Scientist: The target is a bacterial DUF4440 domain-containing protein: MRSSLAMAGAAISLNIGPLSFASNALAEPNAEIATATSAWGQGLADPEKVSSLYSDDAVLWGTAAPKIRSGRGAVREYFVGVAKAVPGIKVEFGDQLIRVYGNTAINSGYYTFSWVRDGETKSLPARYSFTYVKDGDRWLIVDHHSSALPSPPK

The starting design is a 63-residue minibinder: MLSEKAQELKNRIEELEEEYGLNEEAWFLIMEARIEGYEDDEDIYRYALRYLERMLEERRRRQ

Modelled complex:
Amino acid sequence: MRSSLAMAGAAISLNIGPLSFASNALAEPNAEIATATSAWGQGLADPEKVSSLYSDDAVLWGTAAPKIRSGRGAVREYFVGVAKAVPGIKVEFGDQLIRVYGNTAINSGYYTFSWVRDGETKSLPARYSFTYVKDGDRWLIVDHHSSALPSPPK
Amino acid sequence: MLSEKAQELKNRIEELEEEYGLNEEAWFLIMEARIEGYEDDEDIYRYALRYLERMLEERRRRQ
């Protein structure tokens, strides 16, 4: 007999519960990249966590720094500095364009950073490119470029 | 070309970067000053230096 009935308990017009999770047993590559990128945003304020999402030979052009960061150690140092300058920095993602090429993927898009300085919320809209390579069951960031959104011409 | 005062402030920031390992913090604060609308290098560096010094002062209190 169908077991799916038990879950949805149709009573739940609002409940997308376990059925949604069961249907995602084999995540599509685009969904895996979106998840990896979300994990980066969730770990942004934690240098150990966020740097662990990069490969050991990753390259980062950070929004705040003029110098390239090469290697997970240099990436970690970058995020340590950010966390000290702006504890609790947050990011919200805008549009994302994900392209998957076998074991390589690229997410190009927009995000906006926010933080609090002396009681005031500050924000920086920016543009990014994340390049991923699949390593076992994980997509690791091998290249990350971030730049501030340019100002309109005056 | 930096004014004499702006160069003095920049040199002070660089001293703090070298002595305390604050390169990323300094670069972030300089970017933040520009986001705040400061256009003159002297004002930008004053902004960054103010917060760098505050961070160092806070570190000393925790130790």
């Amino acid at each position: 007999m169908r077991s799916s009935l038990a879950m949805a308990g149709a009573a739940i017009s609002l409940n997308i519960g376990p059925l949604s999770f069961a249907s995602n047993a084999l995540a599509e590559p685009n969904a895996e990249i979106a998840t990896a990128t979300s994990a980066w945003g969730q770990g942004l304020a934690d240098p150990e966590k966020v740097s662990s999402l990069y490969s050991d030979d990753a390259v980062l052009w950070g929004t705040a720094a003029p110098k390239i960061r090469s290697g997970r150690g240099a990436v970690r140092e970058y995020f340590v500095g950010v966390a000290k300058a702006v504890p609790g920095i947050k990011v919200e993602f805008g549009d994302q364009l994900i392209r998957v090429y076998g074991n390589t993927a690229i997410n190009s898009g927009y995000y906006t950073f926010s933080w609090v300085r002396d009681g005031e919320t500050k924000s920086l809209p920016a543009r990014y490119s994340f390049t991923y390579v699949k390593d076992g069951d994980r997509w690791l960031i091998v290249d990350h470029h971030s730049s501030a959104l340019p100002s309109p011409p005056k | 070309m930096l004014s004499e005062k702006a160069q003095e402030l920049k040199n002070r920031i660089e001293e703090l970067e070298e002595e305390y390992g604050l390169n990323e913090e300094a670069w972030f604060l300089i970017m933040e000053a520009r986001i705040e609308g400061y256009e003159d290098d002297e004002d930008i560096y004053r902004y960054a230096l103010r917060y760098l010094e505050r961070m160092l002062e806070e570190r000393r209190r925790r130790q």

How does it sit?

Colleague: The structures and binding effects here all come from computation, not measurement. The binder's second helix lies across the target, with Trp27, Phe28, Met31 and Ile35 against a largely nonpolar surface that includes the target's Ala64, Pro66, Ala85, Trp115 and Leu124. Binder Glu24, Glu32 and Glu36 pair with target Arg69, Arg117 and Lys122, respectively. The third helix reaches the target's Asp118 and Lys84.

Scientist: Is binding worse or better with Glu24 to Leu and Glu32 to Ile?

Colleague: Worse, by prediction. Glu24 forms a salt bridge with the target's Arg69, while Glu32 bridges to Arg117 and hydrogen-bonds to Trp115. Hydrocarbon side chains can do neither, and the candidate has no reliable pose. Either mutation could be responsible.

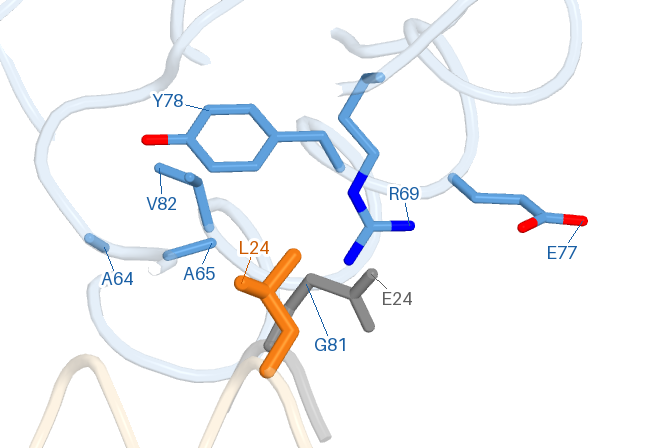
Glu24 to Leu near target Arg69, Tyr78 and Gly81, with the old side chain gray, the new one orange and target residues blue. Each close-up shows one of several predicted models, with close polar atoms joined by dashes; only those that persist from model to model count as bonds in the text.

Scientist: Does Tyr51 to Phe give the target a stronger partner than the incumbent, our best design so far?

Colleague: No, an equivalent one in the predictions. In the third helix, the ring still rests on the target's Arg117 but loses Asp118, including the hydrogen bond. Binder Trp27 also leaves Ala65. The hydroxyl seems to add little, and we keep Tyr51.

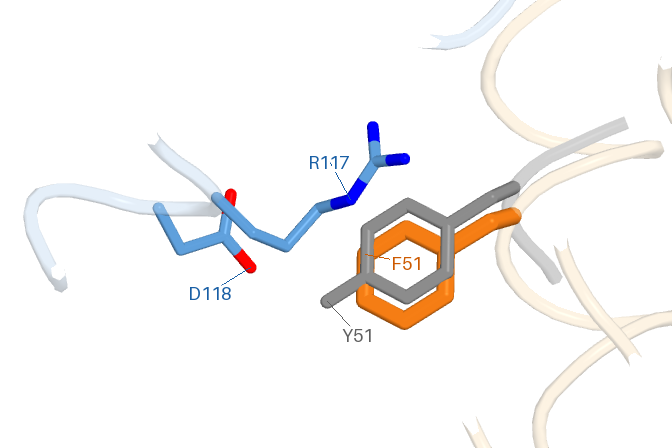
Tyr51 to Phe beside target Arg117 and Asp118.

Scientist: Evaluate Glu32 to Gly with Glu36 to Arg: better binder, worse or equivalent?

Colleague: A far worse predicted binder, with no trustworthy placement. Glycine removes the side chain that engages the target's Trp115 and Arg117, and can loosen a helix. Arginine puts a positive charge where Glu36 pairs with target Lys122. Both could hurt.

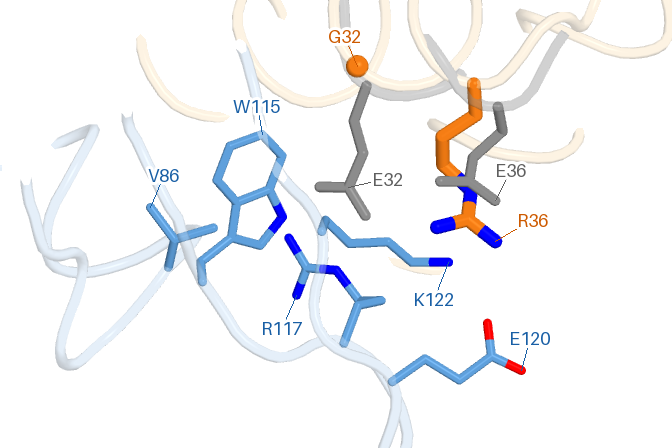
Glu32 to Gly and Glu36 to Arg, overlaid on the earlier design's pose, near target Trp115, Arg117 and Lys122.

Scientist: Is binding worse or better with Met31 to Leu and Arg59 to Glu?

Colleague: Better, as modelled, so this becomes the incumbent. Leu31 keeps methionine's packing against the target's Ala64 and Leu124, though not Thr63. Arg59 sits near the similarly charged target Lys84, and glutamate removes that likely repulsion while hardly making contact itself. Neither mutation can claim the gain alone.

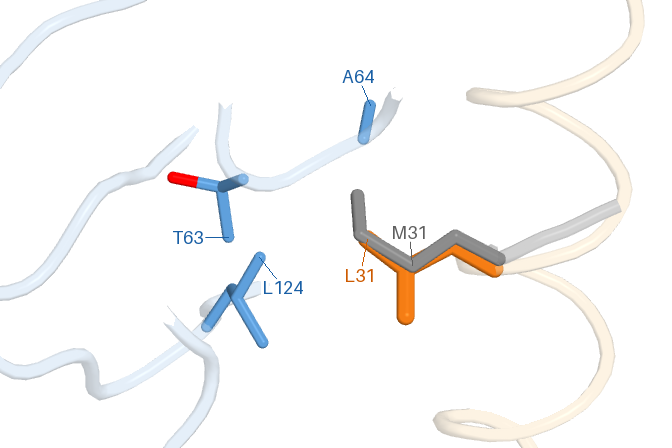
Met31 to Leu among target Thr63, Ala64 and Leu124.

Scientist: Do Leu31 to Gly and Tyr51 to Gly make a stronger partner?

Colleague: No, a far weaker one is predicted, without a dependable pose. Leu31 covers the target's Ala64 and Leu124, and Tyr51 lies against Arg117 and Asp118. Glycines strip away that packing and may destabilize both helices.

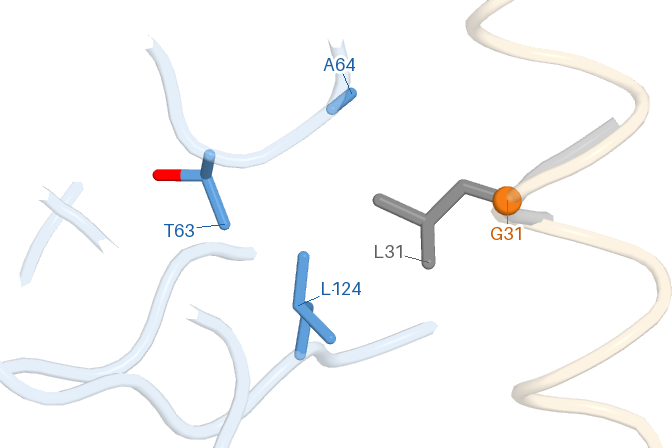
Leu31 to Gly near target Thr63, Ala64 and Leu124.

Scientist: How do you rate Glu32 to Asp?

Colleague: As a much worse binder, computationally, and its position on the target is uncertain. Aspartate keeps the charge but is one carbon shorter. I infer that it cannot reach the target's Trp115 and Arg117 as glutamate does; it also suits helices less well.

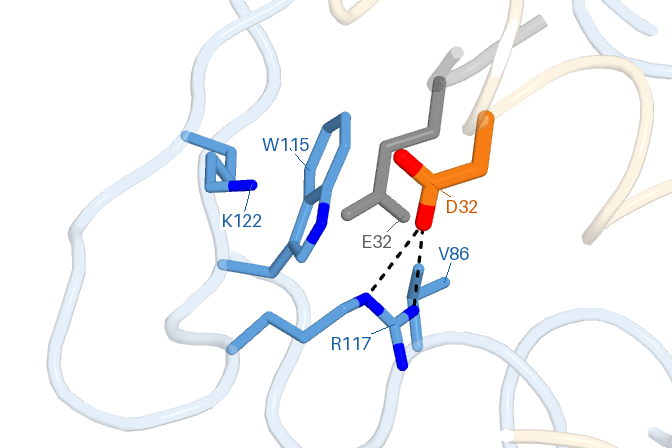
Glu32 to Asp near target Trp115 and Arg117.

Scientist: Is binding worse or better with Glu32 to Leu?

Colleague: Predicted binding is far worse, again with no convincing pose. Leucine suits helices and offers bulk, but cannot hydrogen-bond to the target's Trp115 or pair with Arg117. Together with aspartate, this suggests the position needs both reach and a carboxylate.

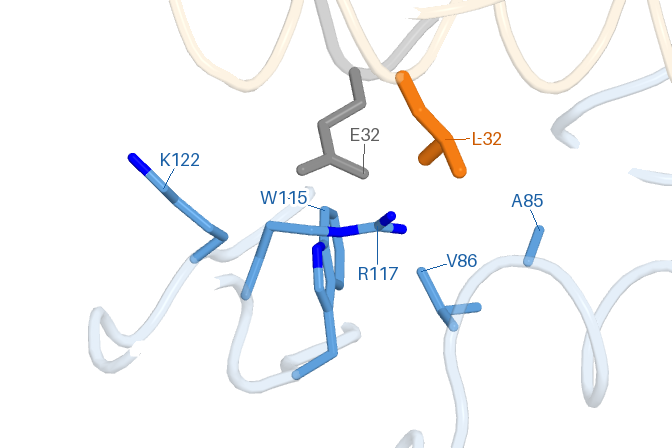
Glu32 to Leu near target Val86, Trp115 and Arg117.

Scientist: Does Ile35 to Val give the target a stronger partner?

Colleague: Yes, a stronger one in the model, and we carry it forward. Isoleucine touches the target's Trp115 and Leu124; valine touches only Leu124. Elsewhere, binder Phe28 gains target Val82, and binder Glu24 approaches the like-charged Glu77. A smaller side chain may let the helix settle differently, but the contacts don't clearly explain the gain.

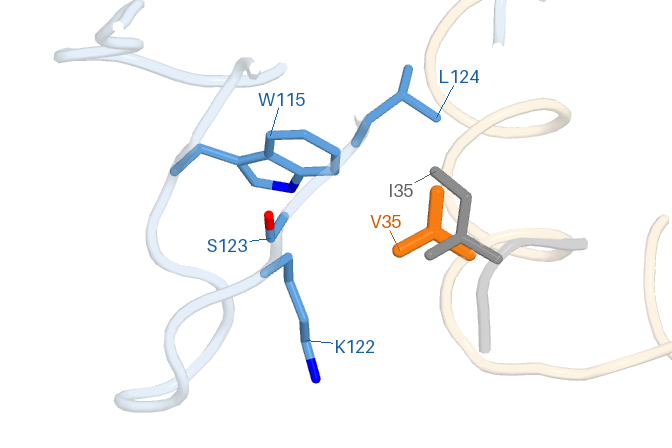
Ile35 to Val beside target Trp115 and Leu124.

Scientist: Evaluate Glu24 to Thr.

Colleague: About equivalent, by prediction. In the loop before the second helix, threonine trades the salt bridge to the target's Arg69 for a hydrogen bond, avoids the charge conflict with Glu77, and nestles against Tyr78, Gly81 and Val82. Binder Phe28 loses Val82. These changes may cancel, and Glu24 stays.

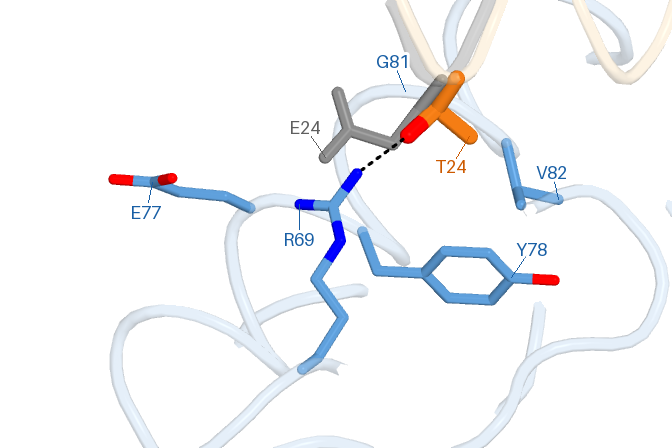
Glu24 to Thr near target Arg69, Glu77, Tyr78, Gly81 and Val82.

Scientist: Is binding worse or better with Leu29 to Phe?

Colleague: It is computed to be better, making this the incumbent. In the second helix, leucine only grazes the target's Arg117, whereas phenylalanine lies against Ala85, plausibly burying more nonpolar surface. Binder Glu24 also moves clear of Glu77, although Phe28 gives up target Val82 and Ile89.

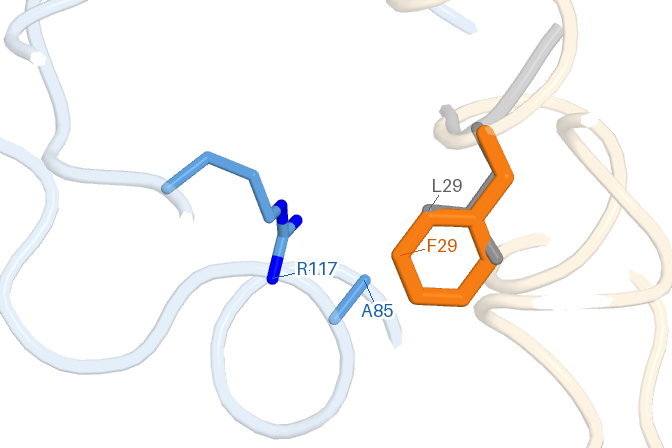
Leu29 to Phe near target Ala85 and Arg117.

Scientist: Does Arg54 to Lys make a stronger partner?

Colleague: No, the expected binding is about the same. Either residue makes a salt bridge from the third helix to the target's Asp118, so a long, positive side chain seems sufficient. We keep Arg54.

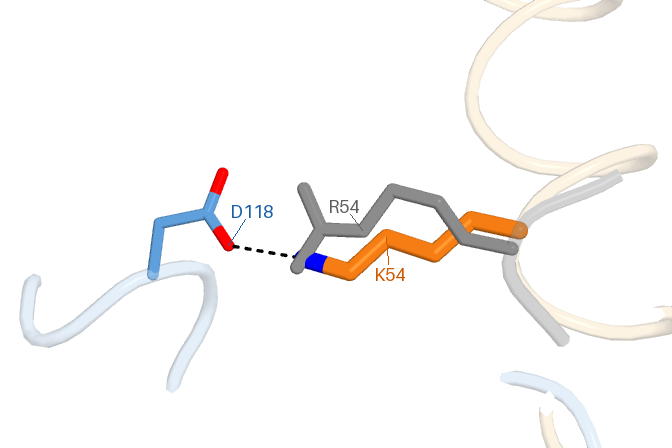
Arg54 to Lys beside target Asp118.

Scientist: Is Leu31 to Phe a better binder, a worse one or equivalent?

Colleague: A worse predicted binder. The ring retains the target's Ala64 and Leu124 and adds Thr63, and binder Glu36 moves away from the like-charged Glu120. Those contacts don't account for the decline; perhaps the rigid ring fits awkwardly.

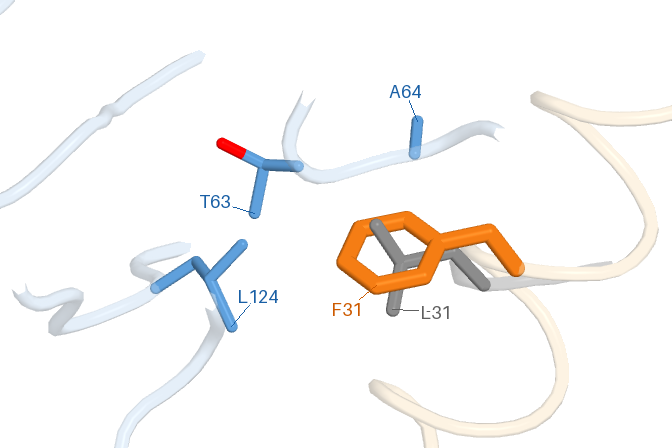
Leu31 to Phe among target Thr63, Ala64 and Leu124.

Scientist: Is binding worse or better with Glu25 to Gln and Leu31 to Asn?

Colleague: Far worse, the predictions say. In the incumbent, Glu25 forms a salt bridge with the target's Lys84; neutral glutamine loses it, resting on Gly81 and Ala85. Polar Asn31 abandons Ala64 and Leu124 and merely brushes Thr63. Either loss could contribute.

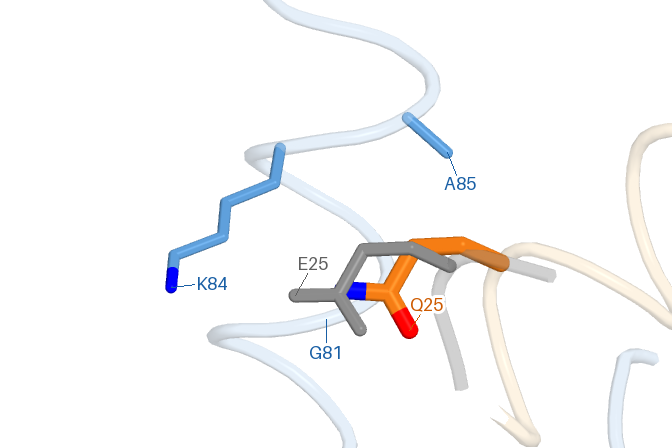
Glu25 to Gln near target Gly81, Lys84 and Ala85.

Scientist: Does Glu24 to Thr give a stronger partner now that Phe29 is present?

Colleague: Yes, a stronger predicted partner, and it becomes the incumbent. Here Glu24 offers only its salt bridge to the target's Arg69. Threonine hydrogen-bonds to that arginine and adds packing on Tyr78 and Gly81, while binder Asn23 gains a hydrogen bond to Arg69 too. A mutation's value apparently depends on its surroundings.

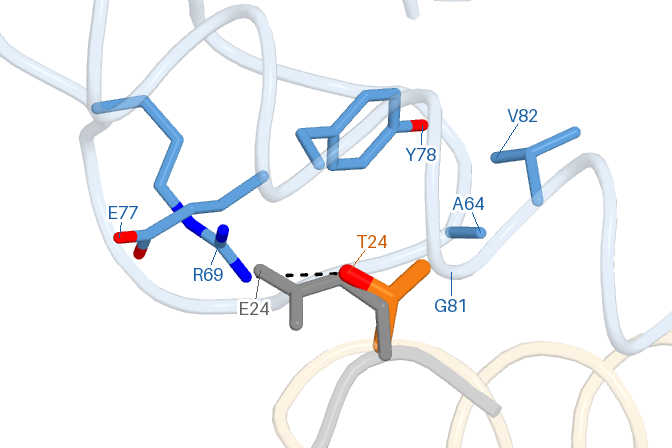
Glu24 to Thr beside target Arg69, Tyr78 and Gly81.

Scientist: Evaluate Leu31 to Tyr.

Colleague: A far worse binder, as modelled. Tyrosine leaves the target's Ala64 and Leu124 for Ala148. Binder Thr24 gains Val82 and Glu25 gains Ala85, without making up the difference. As with phenylalanine, the ring may be too bulky, and the hydroxyl may be hard to accommodate.

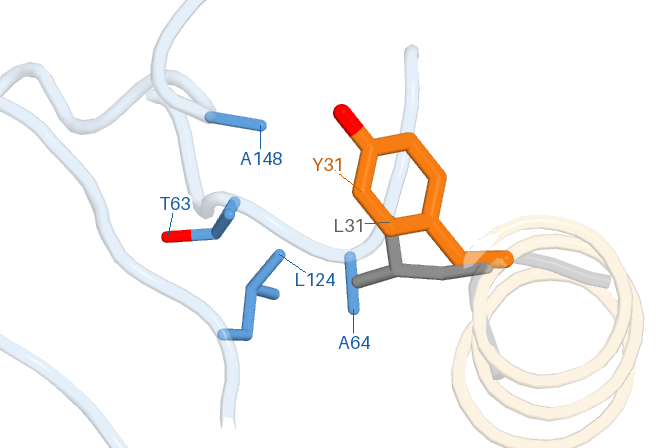
Leu31 to Tyr near target Ala64, Leu124 and Ala148.

Scientist: Is binding worse or better with Glu25 to Ile?

Colleague: Worse, by prediction. Early in the second helix, isoleucine preserves the packing on the target's Gly81 and Lys84 but cannot form the salt bridge. That suggests the charge matters, so Glu25 stays.

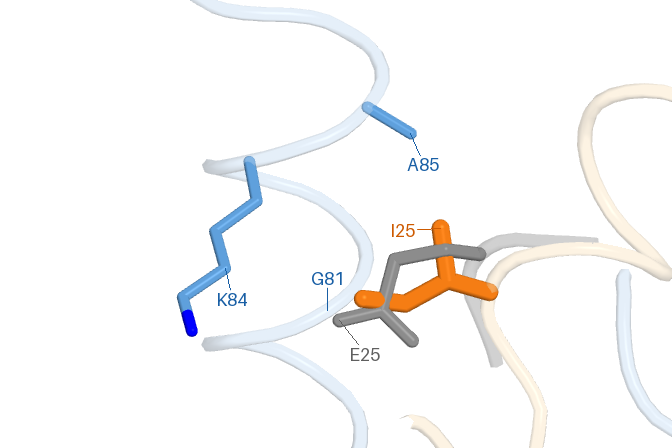
Glu25 to Ile beside target Gly81 and Lys84.

Scientist: Which design is best overall?

Colleague: The one combining Glu24 to Thr, Leu29 to Phe, Met31 to Leu, Ile35 to Val and Arg59 to Glu: MLSEKAQELKNRIEELEEEYGLNTEAWFFILEARVEGYEDDEDIYRYALRYLERMLEEERRRQ

Its predicted binding is far better than the start's, with a confidently modelled interface. In it, binder Glu59 pairs with target Lys84, and binder Glu39 with target Lys154.

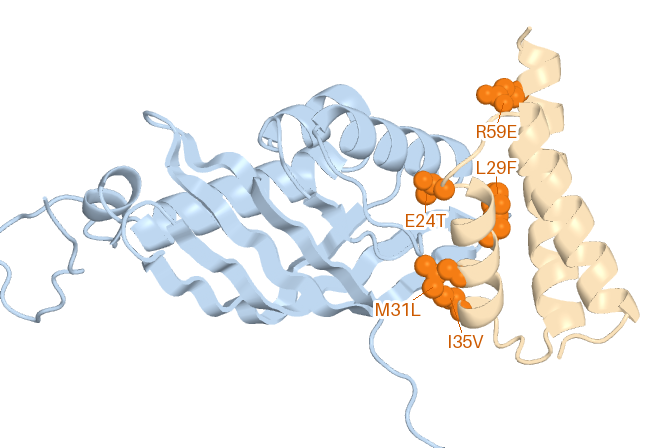
The final complex, with the target pale blue, the binder pale orange and side chains that differ from the start as orange spheres.

Scientist: So what does this target want from a binder?

Colleague: The predictions favor a helix with a nonpolar face: Phe29 on the target's Ala85, Leu31 on Ala64 and Leu124, and a compact Val35 on Leu124. Binder Trp27 and Phe28 also pack there, though neither is varied. Glu32 appears central, with the length and charge to engage target Trp115 and Arg117.

Around that face, they favor acidic side chains at binder positions 25 and 59 toward target Lys84, and, in the final setting, threonine at 24 toward Arg69. Arginine or lysine serves at 54, and tyrosine or phenylalanine at 51. They argue against shortening or neutralizing Glu32, removing the charge at 25, and placing aromatic rings at 31. Glycine or asparagine at 31 also looks risky, though each appears only alongside another mutation.